# Designing a minibinder against a DUF3775 domain-containing protein

The target is a DUF3775 domain-containing protein from an uncultured Roseobacter species.

Target sequence: MLDIAVTKVAQIILYGHEIDRAEAELRGFLETLNEDECHSLIAIMWIGRDSFSADEYSEALETAKREAVTPTADYLIGTPHFADHLEAGLELLGTSASDAEQSLL

Starting binder sequence: NDDDEEEIIKKEEKILLILLRMIRKARKELKKAGGDEKASIELRMILRILMFFFNFIVKIIEKYEKKKKKKKKQ

Predicted structure:
Amino acid sequence: MLDIAVTKVAQIILYGHEIDRAEAELRGFLETLNEDECHSLIAIMWIGRDSFSADEYSEALETAKREAVTPTADYLIGTPHFADHLEAGLELLGTSASDAEQSLL
Amino acid sequence: NDDDEEEIIKKEEKILLILLRMIRKARKELKKAGGDEKASIELRMILRILMFFFNFIVKIIEKYEKKKKKKKKQ
Repeated sequence: MLDIAVTKVAQIILYGHEIDRAEAELRGFLETLNEDECHSLIAIMWIGRDSFSADEYSEALETAKREAVTPTADYLIGTPHFADHLEAGLELLGTSASDAEQSLL
Repeated sequence: NDDDEEEIIKKEEKILLILLRMIRKARKELKKAGGDEKASIELRMILRILMFFFNFIVKIIEKYEKKKKKKKKQ
């Protein structure tokens, strides 16, 4: 479903919680991502920021593709609270899939 | 089974997100603990343990993702 592994997004979130110390490490990690991974990462952040709903992932992904004018690292790190947005985005996307499978408890 | 690798990955991903939440909470409590030396030492020890398990779960997921890709290519 996502075009970036959850493990990679989780690692980016951890760097973001320690951004004052870990910015260089985060930038290095982000440079290893391919274009599809970068677009997925931005889409997840936008969902967590409430710019798109969880069921609009495809629309967010296509928007990230169209508007990819800034290097991902500069945009992501320059976005206030980006790690919190990523975490919220993963939760929303995981909850949306789980609601389709899980009973209401 | 091929479906077993996918089920393992999904289960471990859920655990990873729980660990992420726990790490964030522990870091928040460490900030609050400020000048309480004993609480700070305990929270730093908890964080080291959580980070160990976080990294361990990541390695498991990556191992099974590679295994899944190899099977698909074969």

All structures and binding changes below are a computational model's predictions, not experimental observations.

## Variant 1

Each variant is built on and compared with the template, the best design so far, initially the starting binder. Here binder Leu20 changes to Trp and Met51 to Phe. Both original residues touch target Leu14, and Leu20 also meets Ala10 and Ile13. The predicted verdict against the template: worse. The variant cannot be placed reliably on the target. Either aromatic ring may crowd this hydrophobic patch.

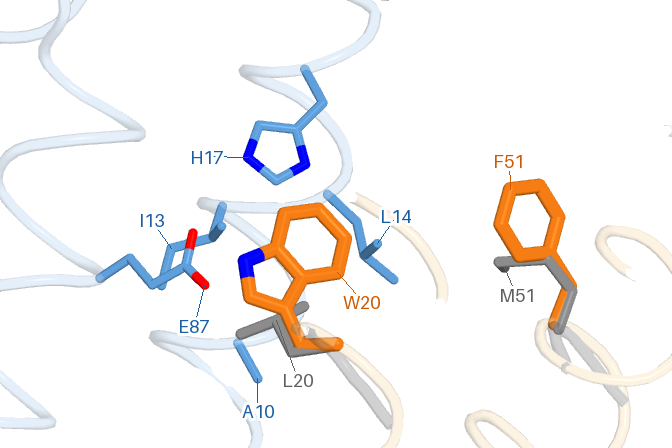
Leu20 to Trp and Met51 to Phe, overlaid on the template's pose near target Ala10, Ile13 and Leu14, with old side chains gray, new ones orange and target residues blue. Dashes in these pictures mark polar contacts in a single prediction; the discussion ignores those that don't recur across predictions.

## Variant 2

Binder Arg27, on the first helix, forms a salt bridge with target Glu18 and changes to Tyr. This makes for a better predicted binder, which becomes the template. Tyr27 lies against target His17 and Glu18 and hydrogen-bonds to the latter, while the backbone of binder Arg21 gains a hydrogen bond to target Glu87. Tyrosine probably suits the site by adding ring packing while keeping a polar link.

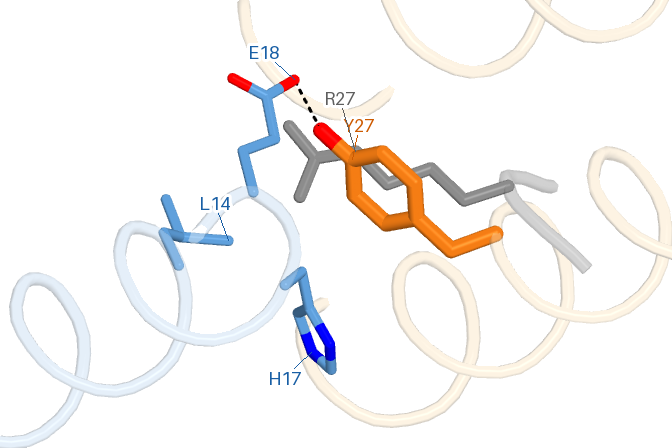
Arg27 to Tyr, with target Leu14, His17 and Glu18.

## Variant 3

Binder Leu47, on the second helix, has no lasting target contact and changes to Phe. After this substitution, the binder is expected to bind far more loosely. No reliable pose emerges, and the contacts do not explain why.

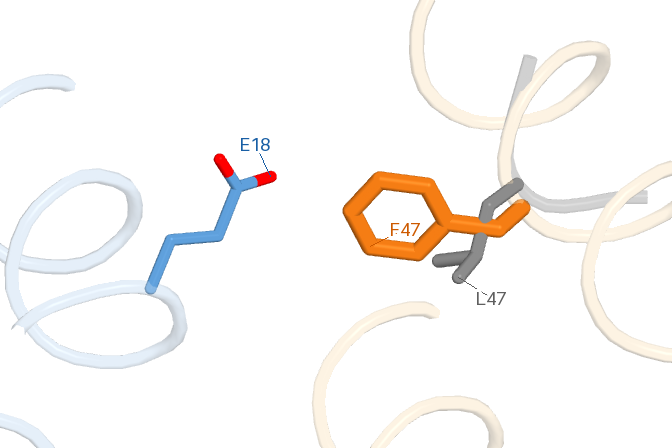
Leu47 to Phe, with target Glu18.

## Variant 4

Binder Glu13, which rests on target Val6, changes to Gln. Compared with the template, the variant shows a predicted loss of affinity. Gln13 only grazes Val6, and binder Leu20 loses target Leu14. Removing the charge while keeping a polar tip apparently does nothing for this hydrophobic spot.

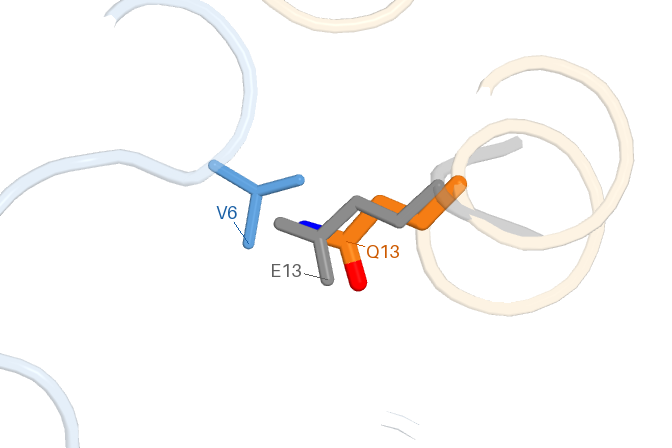
Glu13 to Gln, with target Val6.

## Variant 5

On the binder's second helix, Ile61 changes to Ser and Glu65 to Tyr. Ile61 covers target Thr7, while Glu65 has no stable partner. The pair weakens predicted binding. Tyr65 reaches target Ala5 and Thr7, but Ser61 hardly meets Thr7, and binder Leu16 loses target Ala10. The new ring may not repay the lost aliphatic packing.

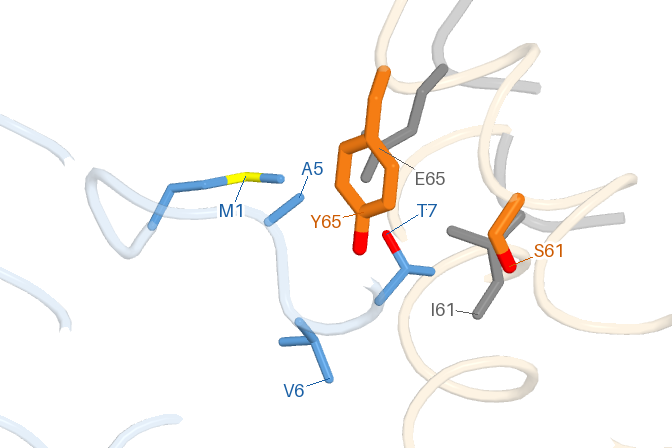
Ile61 to Ser and Glu65 to Tyr, with target Ala5 and Thr7.

## Variant 6

Binder Glu13 changes to Ile, Arg21 to Lys and Arg24 to Lys. Glu13 touches target Val6, Arg21 bonds with Glu87 and Glu91, and Arg24 meets His17 and pairs with Glu87. Set against the template, the predicted result is better, and all three carry forward.

Ile13 contacts target Val6 and Leu104. Lys21 forms salt bridges with Glu87 and Glu91, while Lys24 keeps His17 and pairs with Asp84. Binder Glu6 and Lys10 also reach target Leu105, and binder Lys14 pairs with target Glu101. Added hydrophobic contact and well-matched charges may both contribute.

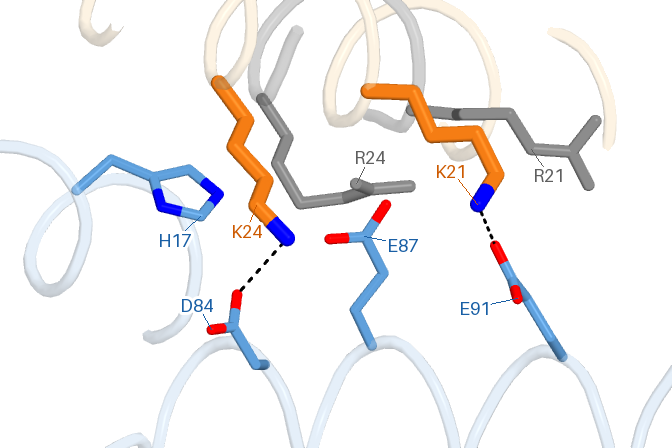
Arg21 to Lys and Arg24 to Lys, with target His17, Asp84, Glu87 and Glu91.

## Variant 7

Binder Ile9 changes to Met, Lys21 to Leu and Tyr27 to Thr. On the target, Ile9 touches Leu105, Lys21 pairs with Glu87 and Glu91, and Tyr27 engages His17 and Glu18. These substitutions make for a much worse predicted binder. Met9 has no lasting contact, Leu21 and Thr27 only brush the target, and the binder's other links to Glu101 and Leu105 vanish. Losing both the salt bridges and the ring is a plausible cause.

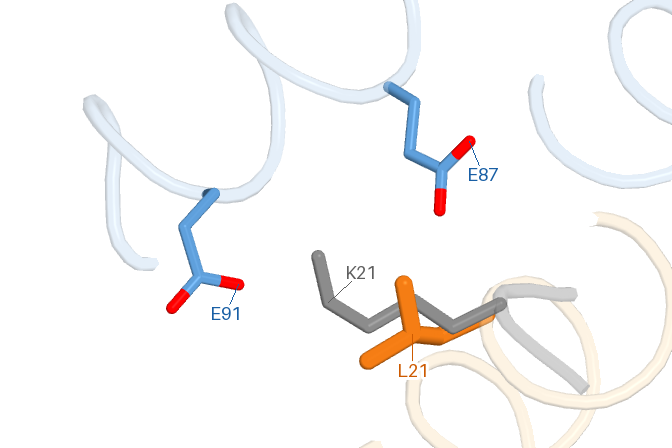
Lys21 to Leu, with target Glu87 and Glu91.

## Variant 8

Binder Leu47, still without a regular target partner, changes to Phe on the current template. Afterward, the binder likely binds far more loosely, according to the model. Again it has no dependable pose. The repeat suggests that a ring here disturbs the binder's own packing or its approach to the target.

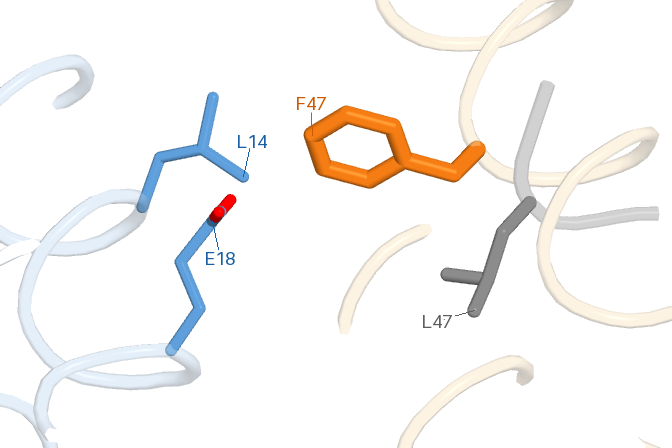
Leu47 to Phe, overlaid on the template's pose near target Leu14 and Glu18.

## Variant 9

Binder Lys10 changes to Gln and Arg44 to Glu. Lys10 hydrogen-bonds to target Gln102 and touches Leu105, while Arg44 has no consistent contact. Relative to the template, predicted affinity falls. Glu44 gains a salt bridge with target Arg21, but Gln10 disengages, and neighboring binder residues lose target Glu101, Leu104 and Leu105. Here the new bridge may not offset the loosened hold on the target's C-terminal end.

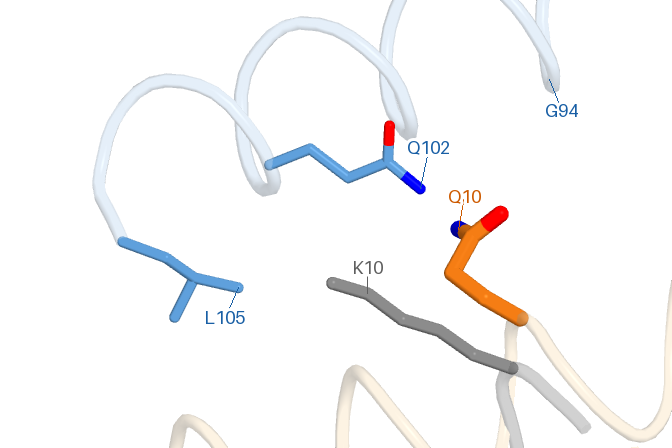
Lys10 to Gln, with target Gln102 and Leu105.

## Variant 10

Binder Ile13, which contacts target Val6 and Leu104, changes to Leu. Binder Lys68, hydrogen-bonded to the backbone of target Leu105, changes to Val. The pair has essentially no effect on predicted binding, so the template stays. Leu13 keeps Val6 and trades Leu104 for target Leu90, Gly94 and Thr95. Val68 has no stable contact. Elsewhere, links to target Glu101 and Leu105 give way to others with Asp20, Glu91 and Thr95, so gains and losses seem to cancel.

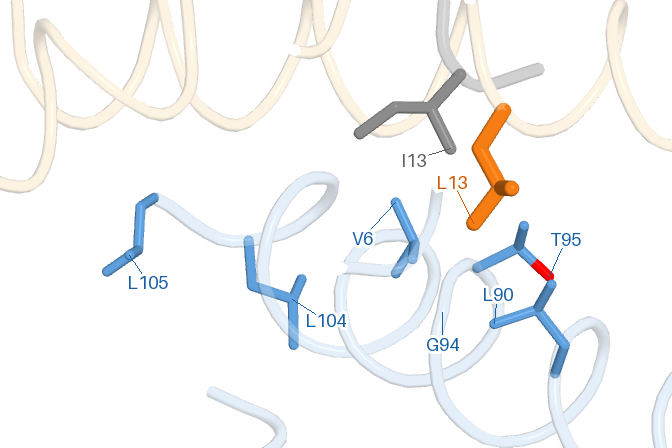
Ile13 to Leu, with target Val6, Leu90, Gly94, Thr95 and Leu104.

## Variant 11

Binder Lys10, which touches target Gln102 and Leu105, changes to Gln, and Met51, which rests on target Leu14, changes to Lys. The predicted verdict is better, and both enter the template. Lys51 forms a salt bridge with target Glu18, despite lying near the positive target Arg21. Gln10 disengages, with the same neighboring losses as in variant 9. The new bridge is therefore the likelier source of the gain, although Lys51 is not tested alone.

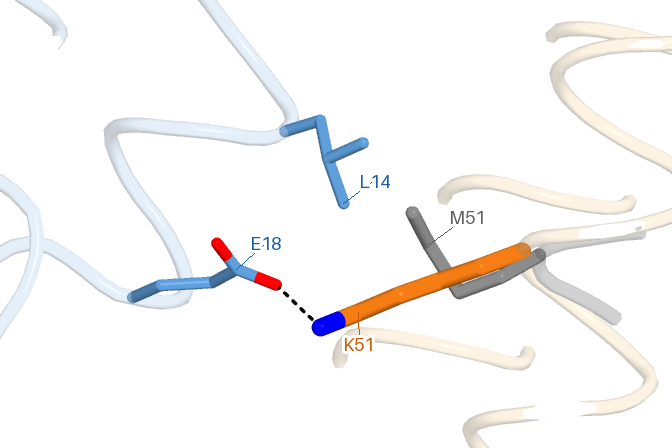
Met51 to Lys, with target Leu14 and Glu18.

## Variant 12

Binder Glu6 changes to Lys and Lys68 to Ile. Neither holds a steady target contact in this template. Together they make for a better predicted binder, and both are kept. Lys6 settles against target Leu105, while Ile68 stays unengaged. Binder Ile9, Gln10 and Ile13 pick up target Leu105, Glu101 and Leu104, respectively. A positive residue may suit this acidic target's C-terminal end, but the two substitutions cannot be separated.

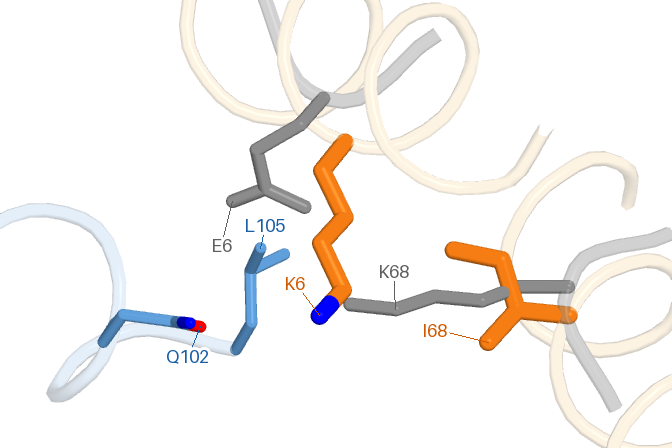
Glu6 to Lys and Lys68 to Ile, with target Gln102 and Leu105.

## Variant 13

Binder Leu17, which lies against target Leu90, changes to Ile. The binder is then expected to bind much as before, and Leu17 stays. Ile17 keeps Leu90 and adds target Glu91. The site seems to accept either branched hydrophobic shape.

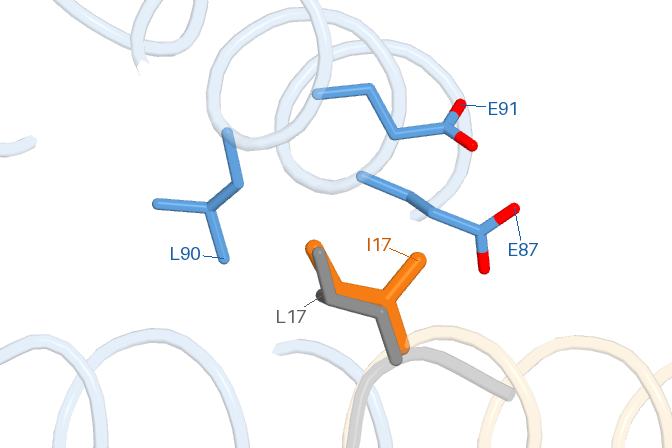
Leu17 to Ile, with target Leu90 and Glu91.

## Variant 14

Binder Leu20 changes to Gly and Lys21 to Glu. Leu20 covers target Ala10, Ile13 and Leu14, and Lys21 pairs with Glu87 and Glu91. Compared with the template, the variant shows a large predicted loss of affinity. Its position on the target becomes uncertain. Glycine removes the packing side chain and tends to destabilize helices, while glutamate would face like charges. Either could be responsible.

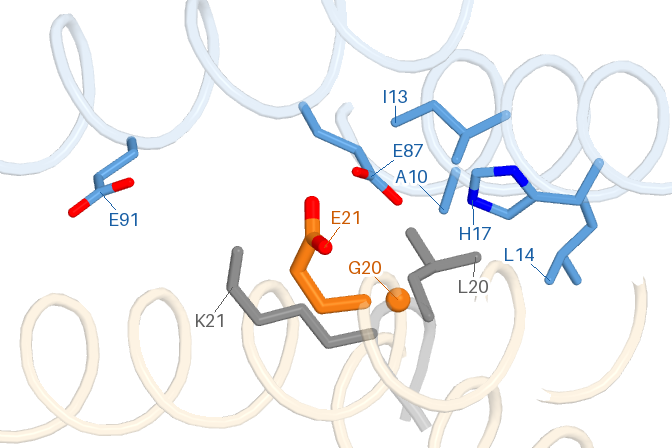
Leu20 to Gly and Lys21 to Glu, overlaid on the template's pose near target Ala10, Ile13, Leu14, Glu87 and Glu91.

## Variant 15

Binder Arg44, which has no lasting target contact, changes to Glu. This improves predicted binding, and the variant becomes the template. Glu44 forms a salt bridge with target Arg21. Binder Tyr27 also reaches that arginine and Lys51 meets target Leu14, although Tyr27 loses its hydrogen bond and Gln10 its contact. Charge complementarity probably explains the gain, which suggests that the cost in variant 9 came from Gln10, albeit on a different template.

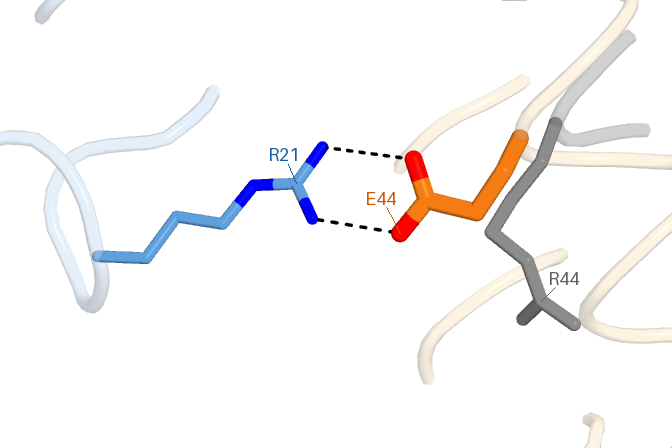
Arg44 to Glu, with target Arg21.

## Variant 16

Binder Gln10, now without a regular target partner, changes to Phe. Against the template, the predicted result is far worse. Phe10 touches target Gly94, but binder Lys6 and Ile9 lose target Leu105, and binder Lys31 loses its salt bridge with target Asp20. The bulky ring may shift how the helix sits.

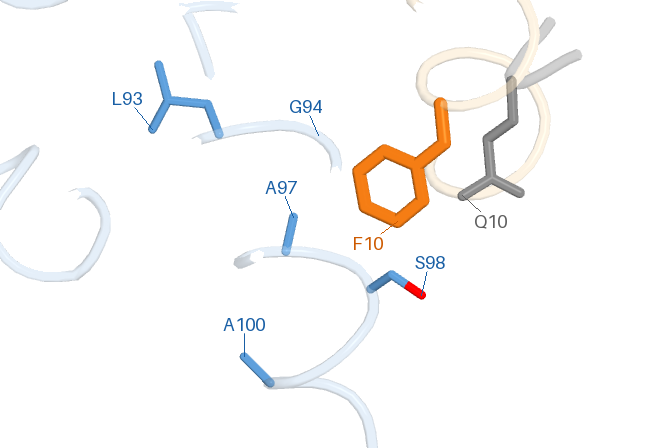
Gln10 to Phe, with target Leu93, Gly94 and Ala97.

## Variant 17

Binder Lys6 changes to Met, Leu20 to Ile and Tyr27 to Gln. On the target, Lys6 touches Leu105, Leu20 covers Ala10, Ile13 and Leu14, and Tyr27 meets His17, Glu18 and Arg21. The combination makes for a much worse predicted binder. Met6 keeps Leu105, but Ile20 misses Leu14, and Gln27 offers only a hydrogen bond to Glu18. Binder Ile9, Lys31 and Glu44 lose their partners too. Thinner packing at positions 20 and 27 may be the main cost.

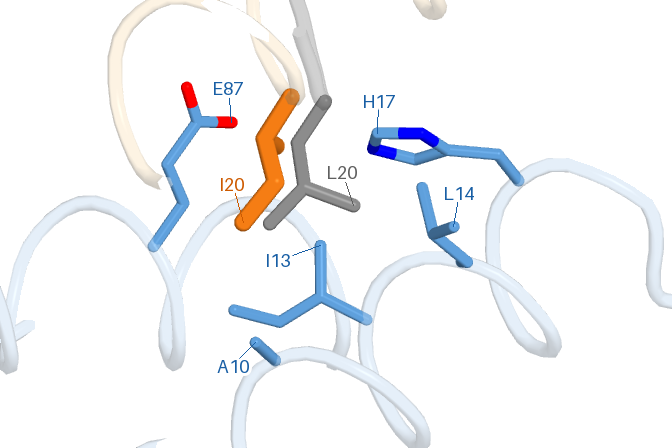
Leu20 to Ile, with target Ala10, Ile13 and Leu14.

## Variant 18

Binder Leu16 changes to Phe, Asn55 to Ile and Glu62 to Ser. Leu16 rests on target Ala10, while Asn55 and Glu62 only graze Gln11 and Thr7, respectively. After these substitutions, the binder is expected to bind far more loosely. No trustworthy pose is found. Crowding by Phe16 is plausible, but its effect is not isolated.

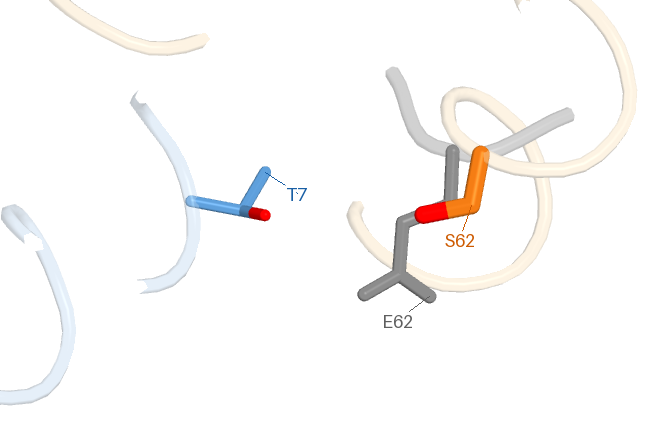
Glu62 to Ser, overlaid on the template's pose near target Thr7.

## What the target wants from a binder

The best design is variant 15, predicted to bind far better than the starting binder, with a confidently modelled interface. Its substituted residues are Lys6, Gln10, Ile13, Lys21, Lys24, Tyr27, Glu44, Lys51 and Ile68.

Final binder sequence: NDDDEKEIIQKEIKILLILLKMIKKAYKELKKAGGDEKASIELEMILRILKFFFNFIVKIIEKYEKKIKKKKKQ

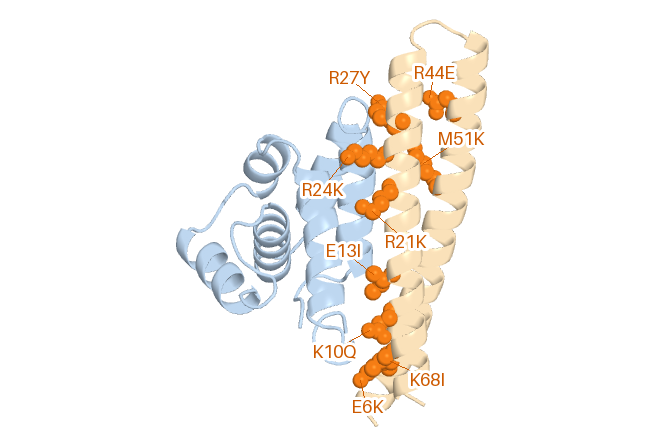
The final complex, with the target pale blue, the binder pale orange and side chains that differ from the start as orange spheres.

The predictions favor a hydrophobic center. Binder Leu16, Leu20, Ile23 and Phe54 cover the patch formed by target Ala10, Ile13 and Leu14, while binder Val58 and Ile61 cover target Thr7. Either Leu or Ile serves at binder position 17, against target Leu90, and apparently at position 13, against target Val6. Binder Ile23, Phe54 and Val58 are never varied, so only their contacts support them.

Around this center, the predictions favor complementary charges. Binder Lys21 faces target Glu87 and Glu91, Lys24 faces Asp84, Lys31 faces Asp20, and Lys51 faces Glu18. Binder Glu44 answers the positive target Arg21, and Tyr27 supplies a ring against target His17, Glu18 and Arg21. These last two substitutions each improve predicted binding on their own. Binder Lys6 and Ile9 add contact with target Leu105.

The predictions disfavor Phe at binder positions 10 and 47, and Gln at 13. With less certainty, because the substitutions come in groups, they also disfavor replacing Leu20, removing the positive charge at 21, giving up the ring at 27, enlarging Leu16 or shrinking Ile61.